# Side-chain changes in a minibinder against an actinomycete thioesterase

The target was a thioesterase from Actinomycetes, or possibly one domain of it.

Target sequence: MSKIFRKSFEVRWDDVDLNGHLRSTRYLEYASTARLSFLTEAGWDIRALHKGGFAVVLLSEEVRYLRELFFAEQLSVSCEVVGLSTDGSRWRIRHAVSREDGGQAAVIRSLGACIDVQARKITAPLPGLRAALEAARSDVCEVIASRP

Starting binder: GDAVRDAAEEFAIDRLEDTGEEVLVVNLYGDDDPEWSRLPFADDDGEAVPLPDDDDSFAAIVDAIAESYPGYRVARAYLDPDDGYVLVILVRR

Here is the predicted structure of the unmutated complex.
């Protein structure tokens, strides 16, 4: 049974609004941090991407906000590849933002792409990054569209 | 740019607090953003989709997003030309 990557966070003072609620943009920032942490554990960190002349970017995001989070709450964010194009250039990652009690506070689906920075166009990922995405595919991962 | 996103997402959290029902936010990131973190928006066929440059184009994109979520209605929609994205907030009917 494959393990789903998770990263733990604590809601910090700087992350909340005047009412003590986690700001909605921080949900997305936790998800981005979890995604980068996943890549880093797979041997791909941001410095390696930049040295290769590549970047990862978002094309779209869908966020379902389900419950508020408050200052000092403990939460986790999962990272599950639920879509991958044939050449690996585009990928969809689902993040479940979960409270300690197991309740989901948000579900985020991010469509991302690998970019050749010099050419400024979507490209197939380097083999190591491709392998990390493949290794994190869920049982329900779908093939999504790619471009030649 | 950040001010538009912050205002839109504050609306989403306030609505969630007021109603207790889920709020759906859809972000589409366009091309023409000069910053490296904002690269071409692509449809299902992988074609880059330019940012809307008039009210009819913007409305058409918002309508297309809403059609993907038939149990929802559009509560707010924003175009942020400085950061190169469209943001749509959907709530249950």
């Amino acid at each position: 049974m494959s393990k789903i990557f998770r990263k733990s966070f604590e809601v910090r003072w700087d992350d909340v609004d005047l009412n003590g609620h986690l700001r909605s943009t921080r949900y997305l920032e936790y998800a981005s941090t979890a995604r980068l942490s996943f890549l880093t554990e797979a041997g791909w960190d941001i410095r390696a991407l930049h040295k290769g002349g590549f970047a990862v970017v978002l094309l779209s995001e869908e966020v379902r906000y389900l419950r508020e989070l408050f200052f000092a709450e403990q939460l986790s964010v999962s990272c599950e590849v639920v879509g991958l194009s044939t050449d690996g250039s585009r990928w969809r990652i689902r993040h479940a933002v979960s409270r300690e009690d197991g309740g989901q506070a948000a579900v985020i689906r991010s469509l991302g792409a690998c970019i050749d920075v010099q050419a400024r166009k979507i490209t197939a990922p380097l083999p190591g990054l491709r392998a990390a995405l493949e290794a994190a595919r869920s049982d329900v991962c779908e093939v999504i569209a790619s471009r030649p | 740019g950040d001010a538009v996103r912050d205002a839109a997402e504050e609306f989403a959290i306030d609505r969630l607090e007021d109603t207790g029902e889920e709020v759906l936010v859809v972000n589409l990131y366009g091309d023409d953003d000069p910053e490296w973190s904002r690269l071409p928006f692509a449809d299902d066929d992988g074609e880059a989709v330019p940012l809307p440059d008039d009210d009819d184009s913007f409305a058409a994109i918002v309508d297309a997003i809403a059609e993907s979520y038939p149990g929802y209605r559009v509560a707010r929609a924003y175009l942020d030309p400085d950061d190169g994205y469209v943001l749509v907030i959907l709530v249950r009917r």

All structures and binding effects described here were predicted by computation, not measured in a laboratory.

## Step 1: Asp6→Glu + Tyr72→Trp

Asp6→Glu + Tyr72→Trp was predicted to be harmful, so the starting design remained the reference. The longer Glu6, on the binder's first helix, reached a salt bridge with target Arg23. Trp72, lacking tyrosine's hydroxyl, rested against target Arg64 without the former hydrogen bond. The binder shifted, and its Leu16 left target Tyr65 and Arg67.

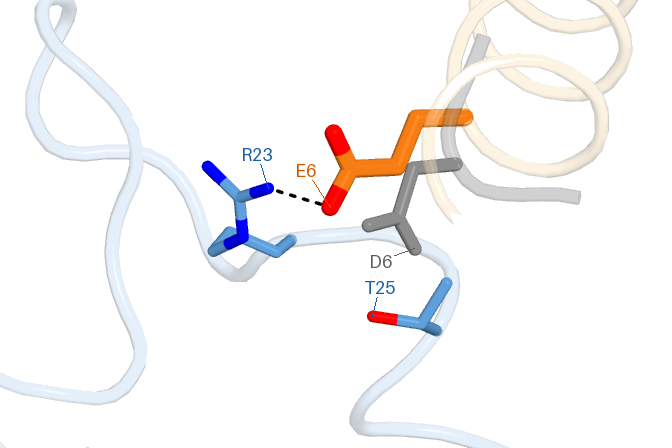
Asp6→Glu near target Arg23 and Thr25, with the old side chain gray, the new one orange and target residues blue. In every panel, a dashed line is a polar contact in that particular model; the text goes by what most predictions agree on, which may be fewer bonds.

## Step 2: Leu24→Phe

Leu24→Phe was predicted to be very harmful. This residue, on the binder's first strand, still lay against target Glu62 and Arg64, but hydrogen bonds disappeared elsewhere: from binder Glu9 to target Ser24 and Thr25, and from binder Tyr72 to target Arg64. The ring may have been too bulky.

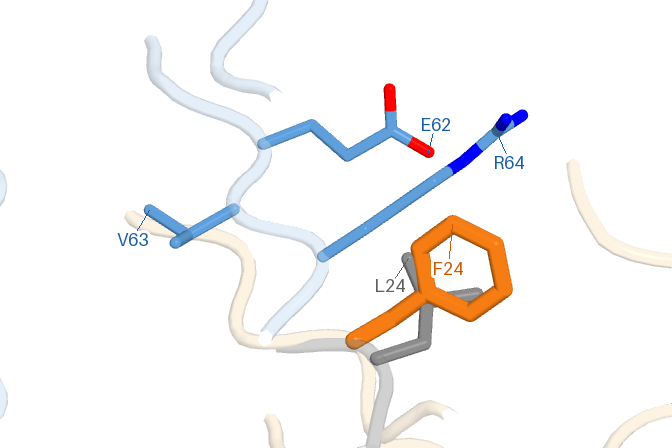
Leu24→Phe beside target Glu62, Val63 and Arg64.

## Step 3: Leu24→Met

Leu24→Met also came out as very harmful in the prediction. Methionine kept leucine's partners, but the binder moved and its Glu9 lost the same hydrogen bonds. Greasiness alone seemed insufficient here; shape probably mattered too.

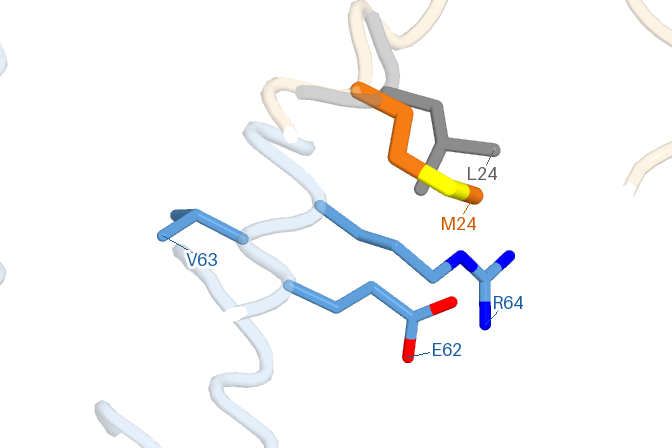
Leu24→Met beside target Glu62, Val63 and Arg64.

## Step 4: Leu24→Asn

The prediction for Leu24→Asn was harmful, though less severely so. The small polar amide only grazed target Glu62, Val63 and Arg64, and binder Tyr72 lost its hydrogen bond to that arginine. Asparagine probably covered this surface poorly.

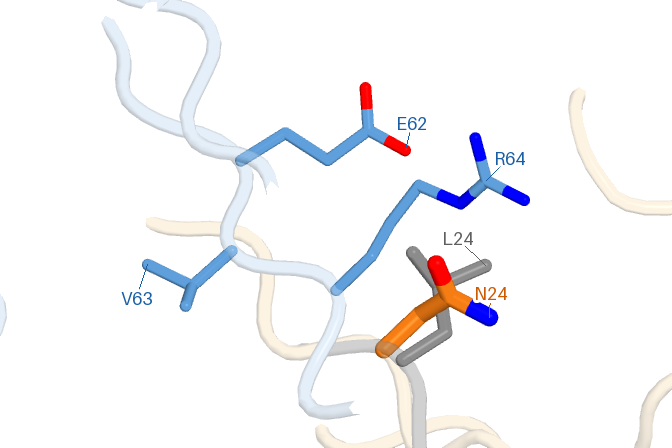
Leu24→Asn beside target Glu62, Val63 and Arg64.

## Step 5: Glu10→Met + Glu47→Arg + Tyr69→Ala

Together, Glu10→Met + Glu47→Arg + Tyr69→Ala were predicted to be strongly harmful. Reversing the charge at binder loop position 47 replaced a salt bridge to target Arg147 with likely repulsion from target Lys121. Ala69 lost tyrosine's packing and hydrogen bond with target Glu62, while Met10 found no lasting partner.

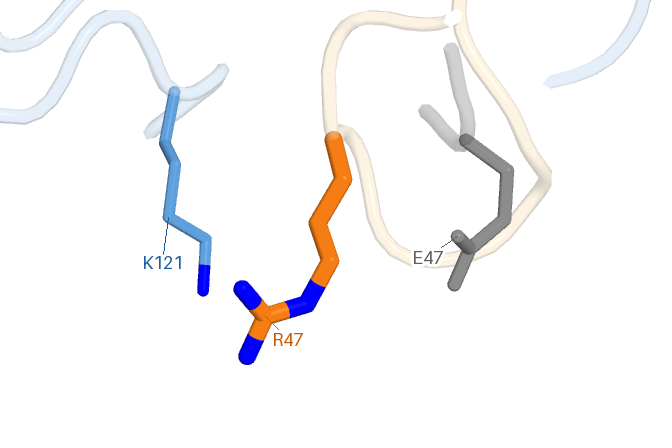
Glu47→Arg near target Lys121, with the old binder laid onto the new pose.

## Step 6: Glu22→Trp + Leu39→Phe + Tyr69→Phe

Glu22→Trp + Leu39→Phe + Tyr69→Phe was predicted to be very harmful. The variant could not be placed reliably on the target, so its contacts were unknown. Chemically, these loop changes removed the carboxylate that had paired with target Arg64 and the hydroxyl that had bonded to target Glu62, and enlarged a residue lying against target Val57 and Ile115.

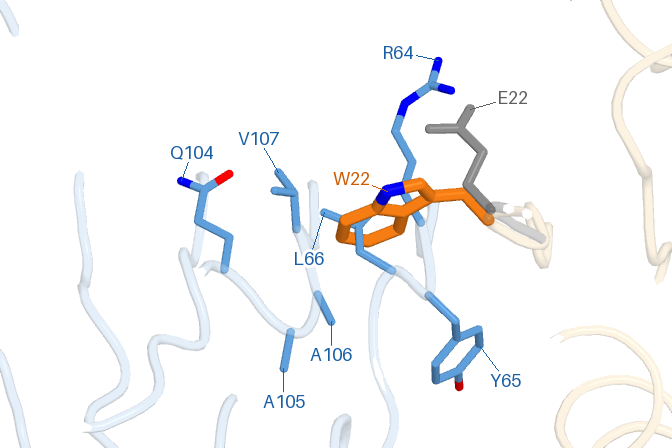
Glu22→Trp near target Arg64, Tyr65 and Leu66, with the variant laid onto the earlier design's pose.

## Step 7: Asp6→Thr + Tyr29→Leu + Tyr69→Ala

A harmful effect was predicted for Asp6→Thr + Tyr29→Leu + Tyr69→Ala. On the binder's first strand, Leu29 kept the backbone hydrogen bond to target Leu59 but no longer reached target Ser60 or Glu61. Ala69 again gave up target Glu62, and Thr6 made no stable contact. Shorter side chains plausibly left the target's strand less well covered.

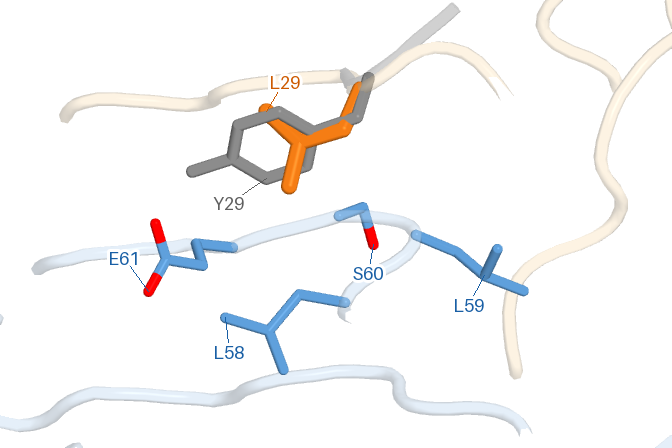
Tyr29→Leu along target Leu58, Leu59, Ser60 and Glu61.

## Step 8: Tyr69→His

Tyr69→His on its own was predicted to be harmful. Histidine still hydrogen-bonded to target Glu62 but no longer packed against it, and the binder shifted. This suggested that tyrosine's larger ring contributed alongside its hydroxyl.

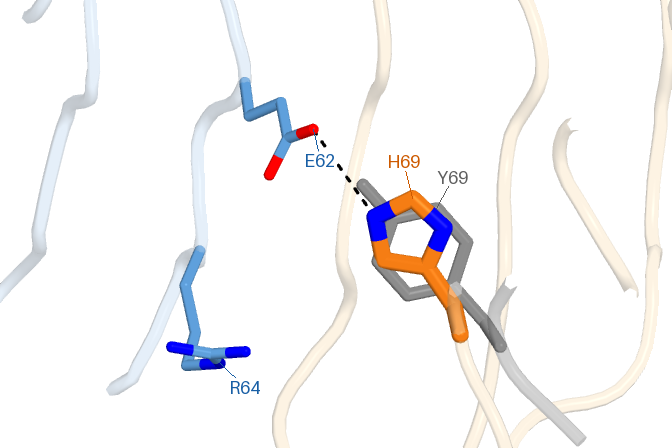
Tyr69→His near target Glu62 and Arg64.

## Step 9: Trp36→Glu

Trp36→Glu was predicted to be helpful and became the reference. The loop tryptophan had leaned on target Arg120; glutamate suited that positive neighborhood but hardly touched the arginine, so local contacts did not explain the gain. The binder settled differently, with its Asp6 replacing its Glu9 in hydrogen bonding to target Ser24.

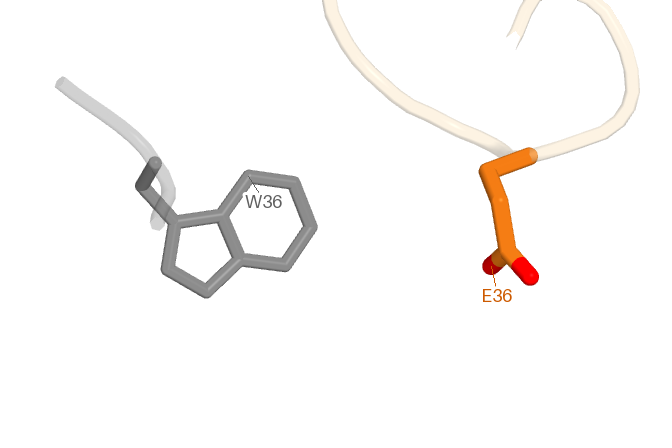
Trp36→Glu, with the old binder laid onto the new pose and no target residue close enough to draw.

## Step 10: Asp6→Met + Leu39→Phe + Asp43→Arg

Against the new reference, Asp6→Met + Leu39→Phe + Asp43→Arg was predicted to be harmful. Met6 lost aspartate's hydrogen bonds to target Ser24, Phe39 lost leucine's contact with target Val117, and Arg43 merely brushed target Ile122. None of the larger side chains found a firm partner.

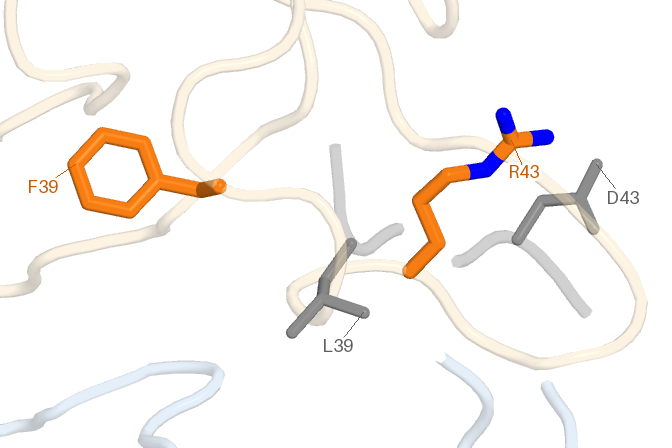
Leu39→Phe + Asp43→Arg, with the old binder laid onto the new pose and no target residue close enough to draw.

## Step 11: Tyr29→Phe + Ala42→Asp

The pair Tyr29→Phe + Ala42→Asp was predicted to be harmful. Phe29 still covered target Leu58 through Glu61 but lacked the hydroxyl that had bonded to that glutamate. In the binder's loop, Asp42 gave up alanine's contact with target Ile122. Either loss could have mattered.

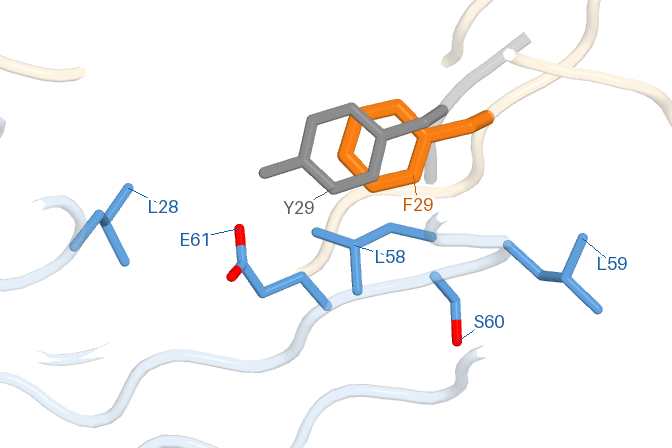
Tyr29→Phe along target Leu58 through Glu61.

## Step 12: Leu28→Phe + Leu39→Ser

Leu28→Phe + Leu39→Ser gave a harmful prediction. The larger Phe28, on the binder's first strand, gained packing against target Ser60, but the small polar Ser39 lost the hydrophobic contact with target Val117. Binder Asp6 also lost its hydrogen bonds to target Ser24.

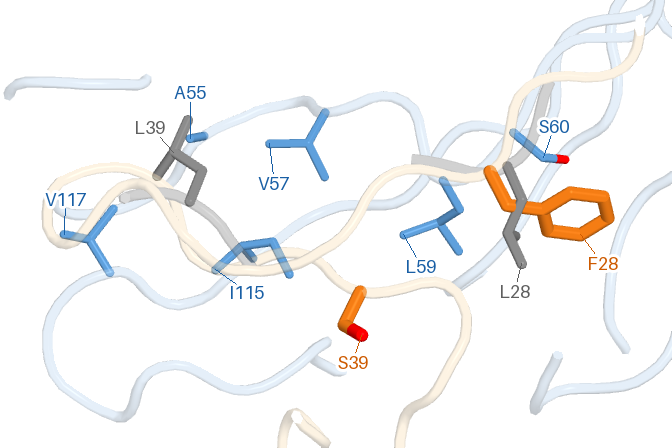
Leu28→Phe + Leu39→Ser near target Val57, Leu59, Ser60, Ile115 and Val117.

## Step 13: Glu9→Leu + Leu24→Ile

Glu9→Leu + Leu24→Ile was predicted to be helpful, and both changes joined the reference. On the helix, Leu9 gave up glutamate's hydrogen bond to target Tyr27, but packed against target Thr25 and Tyr65 and bonded through its backbone to target Ser24. Ile24 lay against target Arg64, whereas leucine had most recently touched target Glu62. A nonpolar helix face and a strand-favoring, β-branched residue were both plausible benefits, but neither was tested alone.

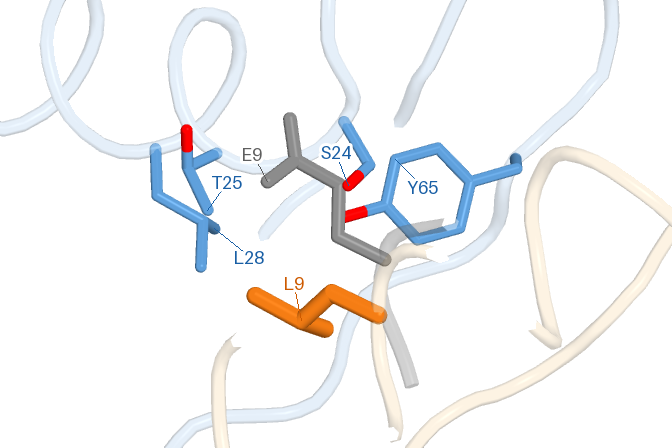
Glu9→Leu near target Ser24, Thr25, Leu28 and Tyr65, with the old binder laid onto the new pose.

## Step 14: Glu17→Ile + Glu22→Tyr + Leu39→Val

The computed effect of Glu17→Ile + Glu22→Tyr + Leu39→Val was very harmful. On the helix, Ile17 removed a negative charge near target Asp17 and Glu68, but also a hydrogen bond to target His21. Tyr22 stayed against target Leu66 while losing the salt bridge to target Arg64, and Val39 only skimmed target Ile115. The lost polar contacts may have outweighed any relief from repulsion.

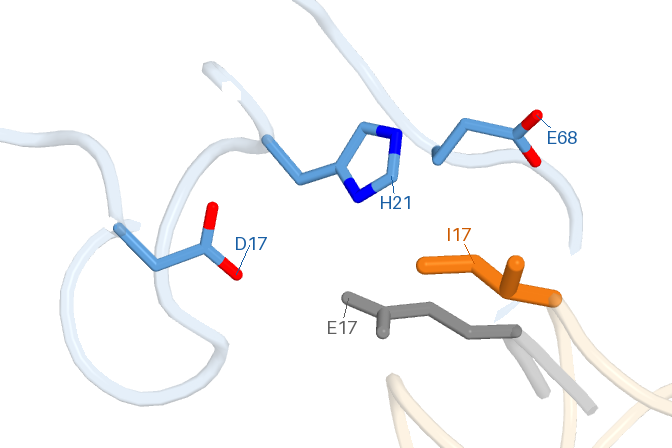
Glu17→Ile near target Asp17, His21 and Glu68.

## Step 15: Ile13→Met + Asn27→Met + Ala42→Glu

Ile13→Met + Asn27→Met + Ala42→Glu was predicted to be helpful and was carried forward as the reference. On the helix, Met13 retained contact with target Ser24, Tyr27 and Tyr65. On the strand, Met27 kept its backbone hydrogen bond to target Glu61 and added packing there. Glu42 reached target Pro148, where alanine had lacked a steady partner. The extra reach may have helped, though no single change could be credited.

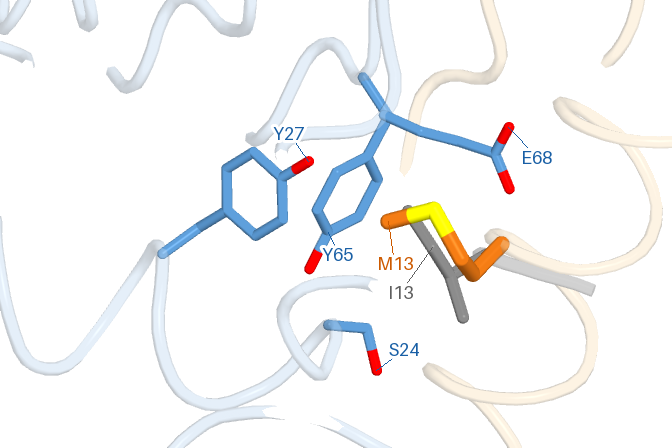
Ile13→Met among target Ser24, Tyr27, Tyr65 and Glu68.

## Step 16: Ile24→Val + Leu28→Met

For Ile24→Val + Leu28→Met, the prediction was harmful. The smaller Val24 still touched target Arg64, and Met28, like leucine, only grazed target Leu59 and Ser60. Binder Leu39 replaced binder Pro40 against target Leu59. These contacts offered no clear explanation.

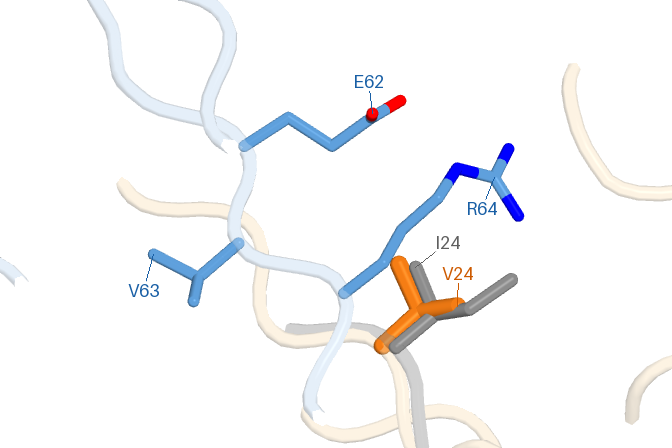
Ile24→Val beside target Glu62, Val63 and Arg64.

## Step 17: Leu16→Tyr + Pro40→Lys

Leu16→Tyr + Pro40→Lys was predicted to be strongly harmful. On the helix, Tyr16 hydrogen-bonded to the backbone of target Leu66 but lost leucine's packing against target Tyr65 and Arg67; binder Val25 left that tyrosine too. Lys40 touched target Val57 and Leu59, placing a charged residue beside nonpolar ones. New salt bridges to target Arg120 did not compensate, perhaps because the hydrophobic cluster had loosened.

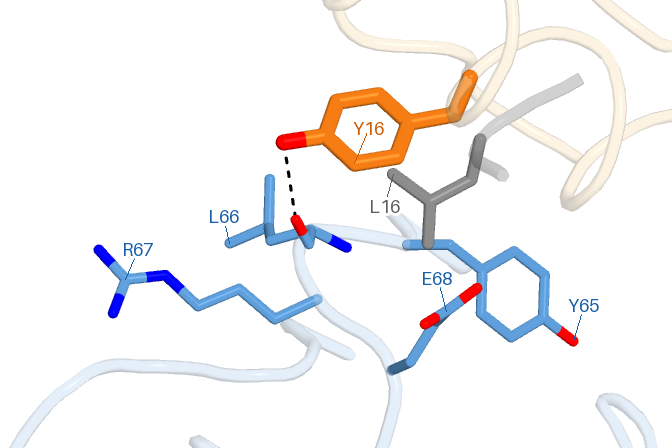
Leu16→Tyr near target Tyr65, Leu66, Arg67 and Glu68.

## The final design

The best design came from step 15 and carried Glu9→Leu + Ile13→Met + Leu24→Ile + Asn27→Met + Trp36→Glu + Ala42→Glu. It was predicted to be far better than the start, with a confidently modelled interface.

Final binder: GDAVRDAALEFAMDRLEDTGEEVIVVMLYGDDDPEESRLPFEDDDGEAVPLPDDDDSFAAIVDAIAESYPGYRVARAYLDPDDGYVLVILVRR

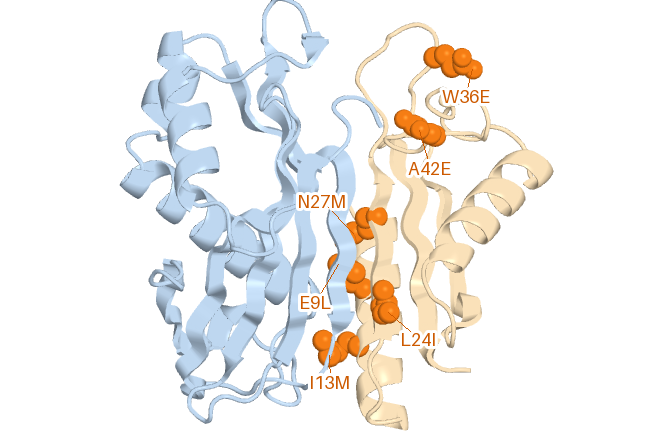
The final complex, with the target pale blue, the binder pale orange and side chains differing from the start as orange spheres.

## What this target wants from a binder

The predictions favored a strand paired with the target's own, with the backbones of binder residues 23, 25, 27 and 29 bonded to target Tyr65, Val63, Glu61 and Leu59, respectively. They also favored aliphatic side chains at binder positions 9, 12, 13, 16 and 25, covering the surface around target Ser24, Thr25, Tyr27 and Tyr65.

The favored designs matched the charges along the target's strand, with binder Glu22 pairing with target Arg64, and binder Tyr29 and Tyr69 offering rings and hydroxyls to target Glu61 and Glu62. Binder position 24 did best with leucine or isoleucine, and position 36 preferred glutamate to tryptophan. Binder Met27 and Glu42 added packing, though their benefit was predicted only as part of a group.

The predictions argued most directly against phenylalanine, methionine or asparagine at binder position 24, and histidine at 69. Evidence from combined changes also discouraged aromatic residues at binder positions 16 and 22, arginine at 47, and removing the hydroxyl at 29. A new salt bridge or hydrogen bond was no guarantee of better predicted binding when existing contacts were lost.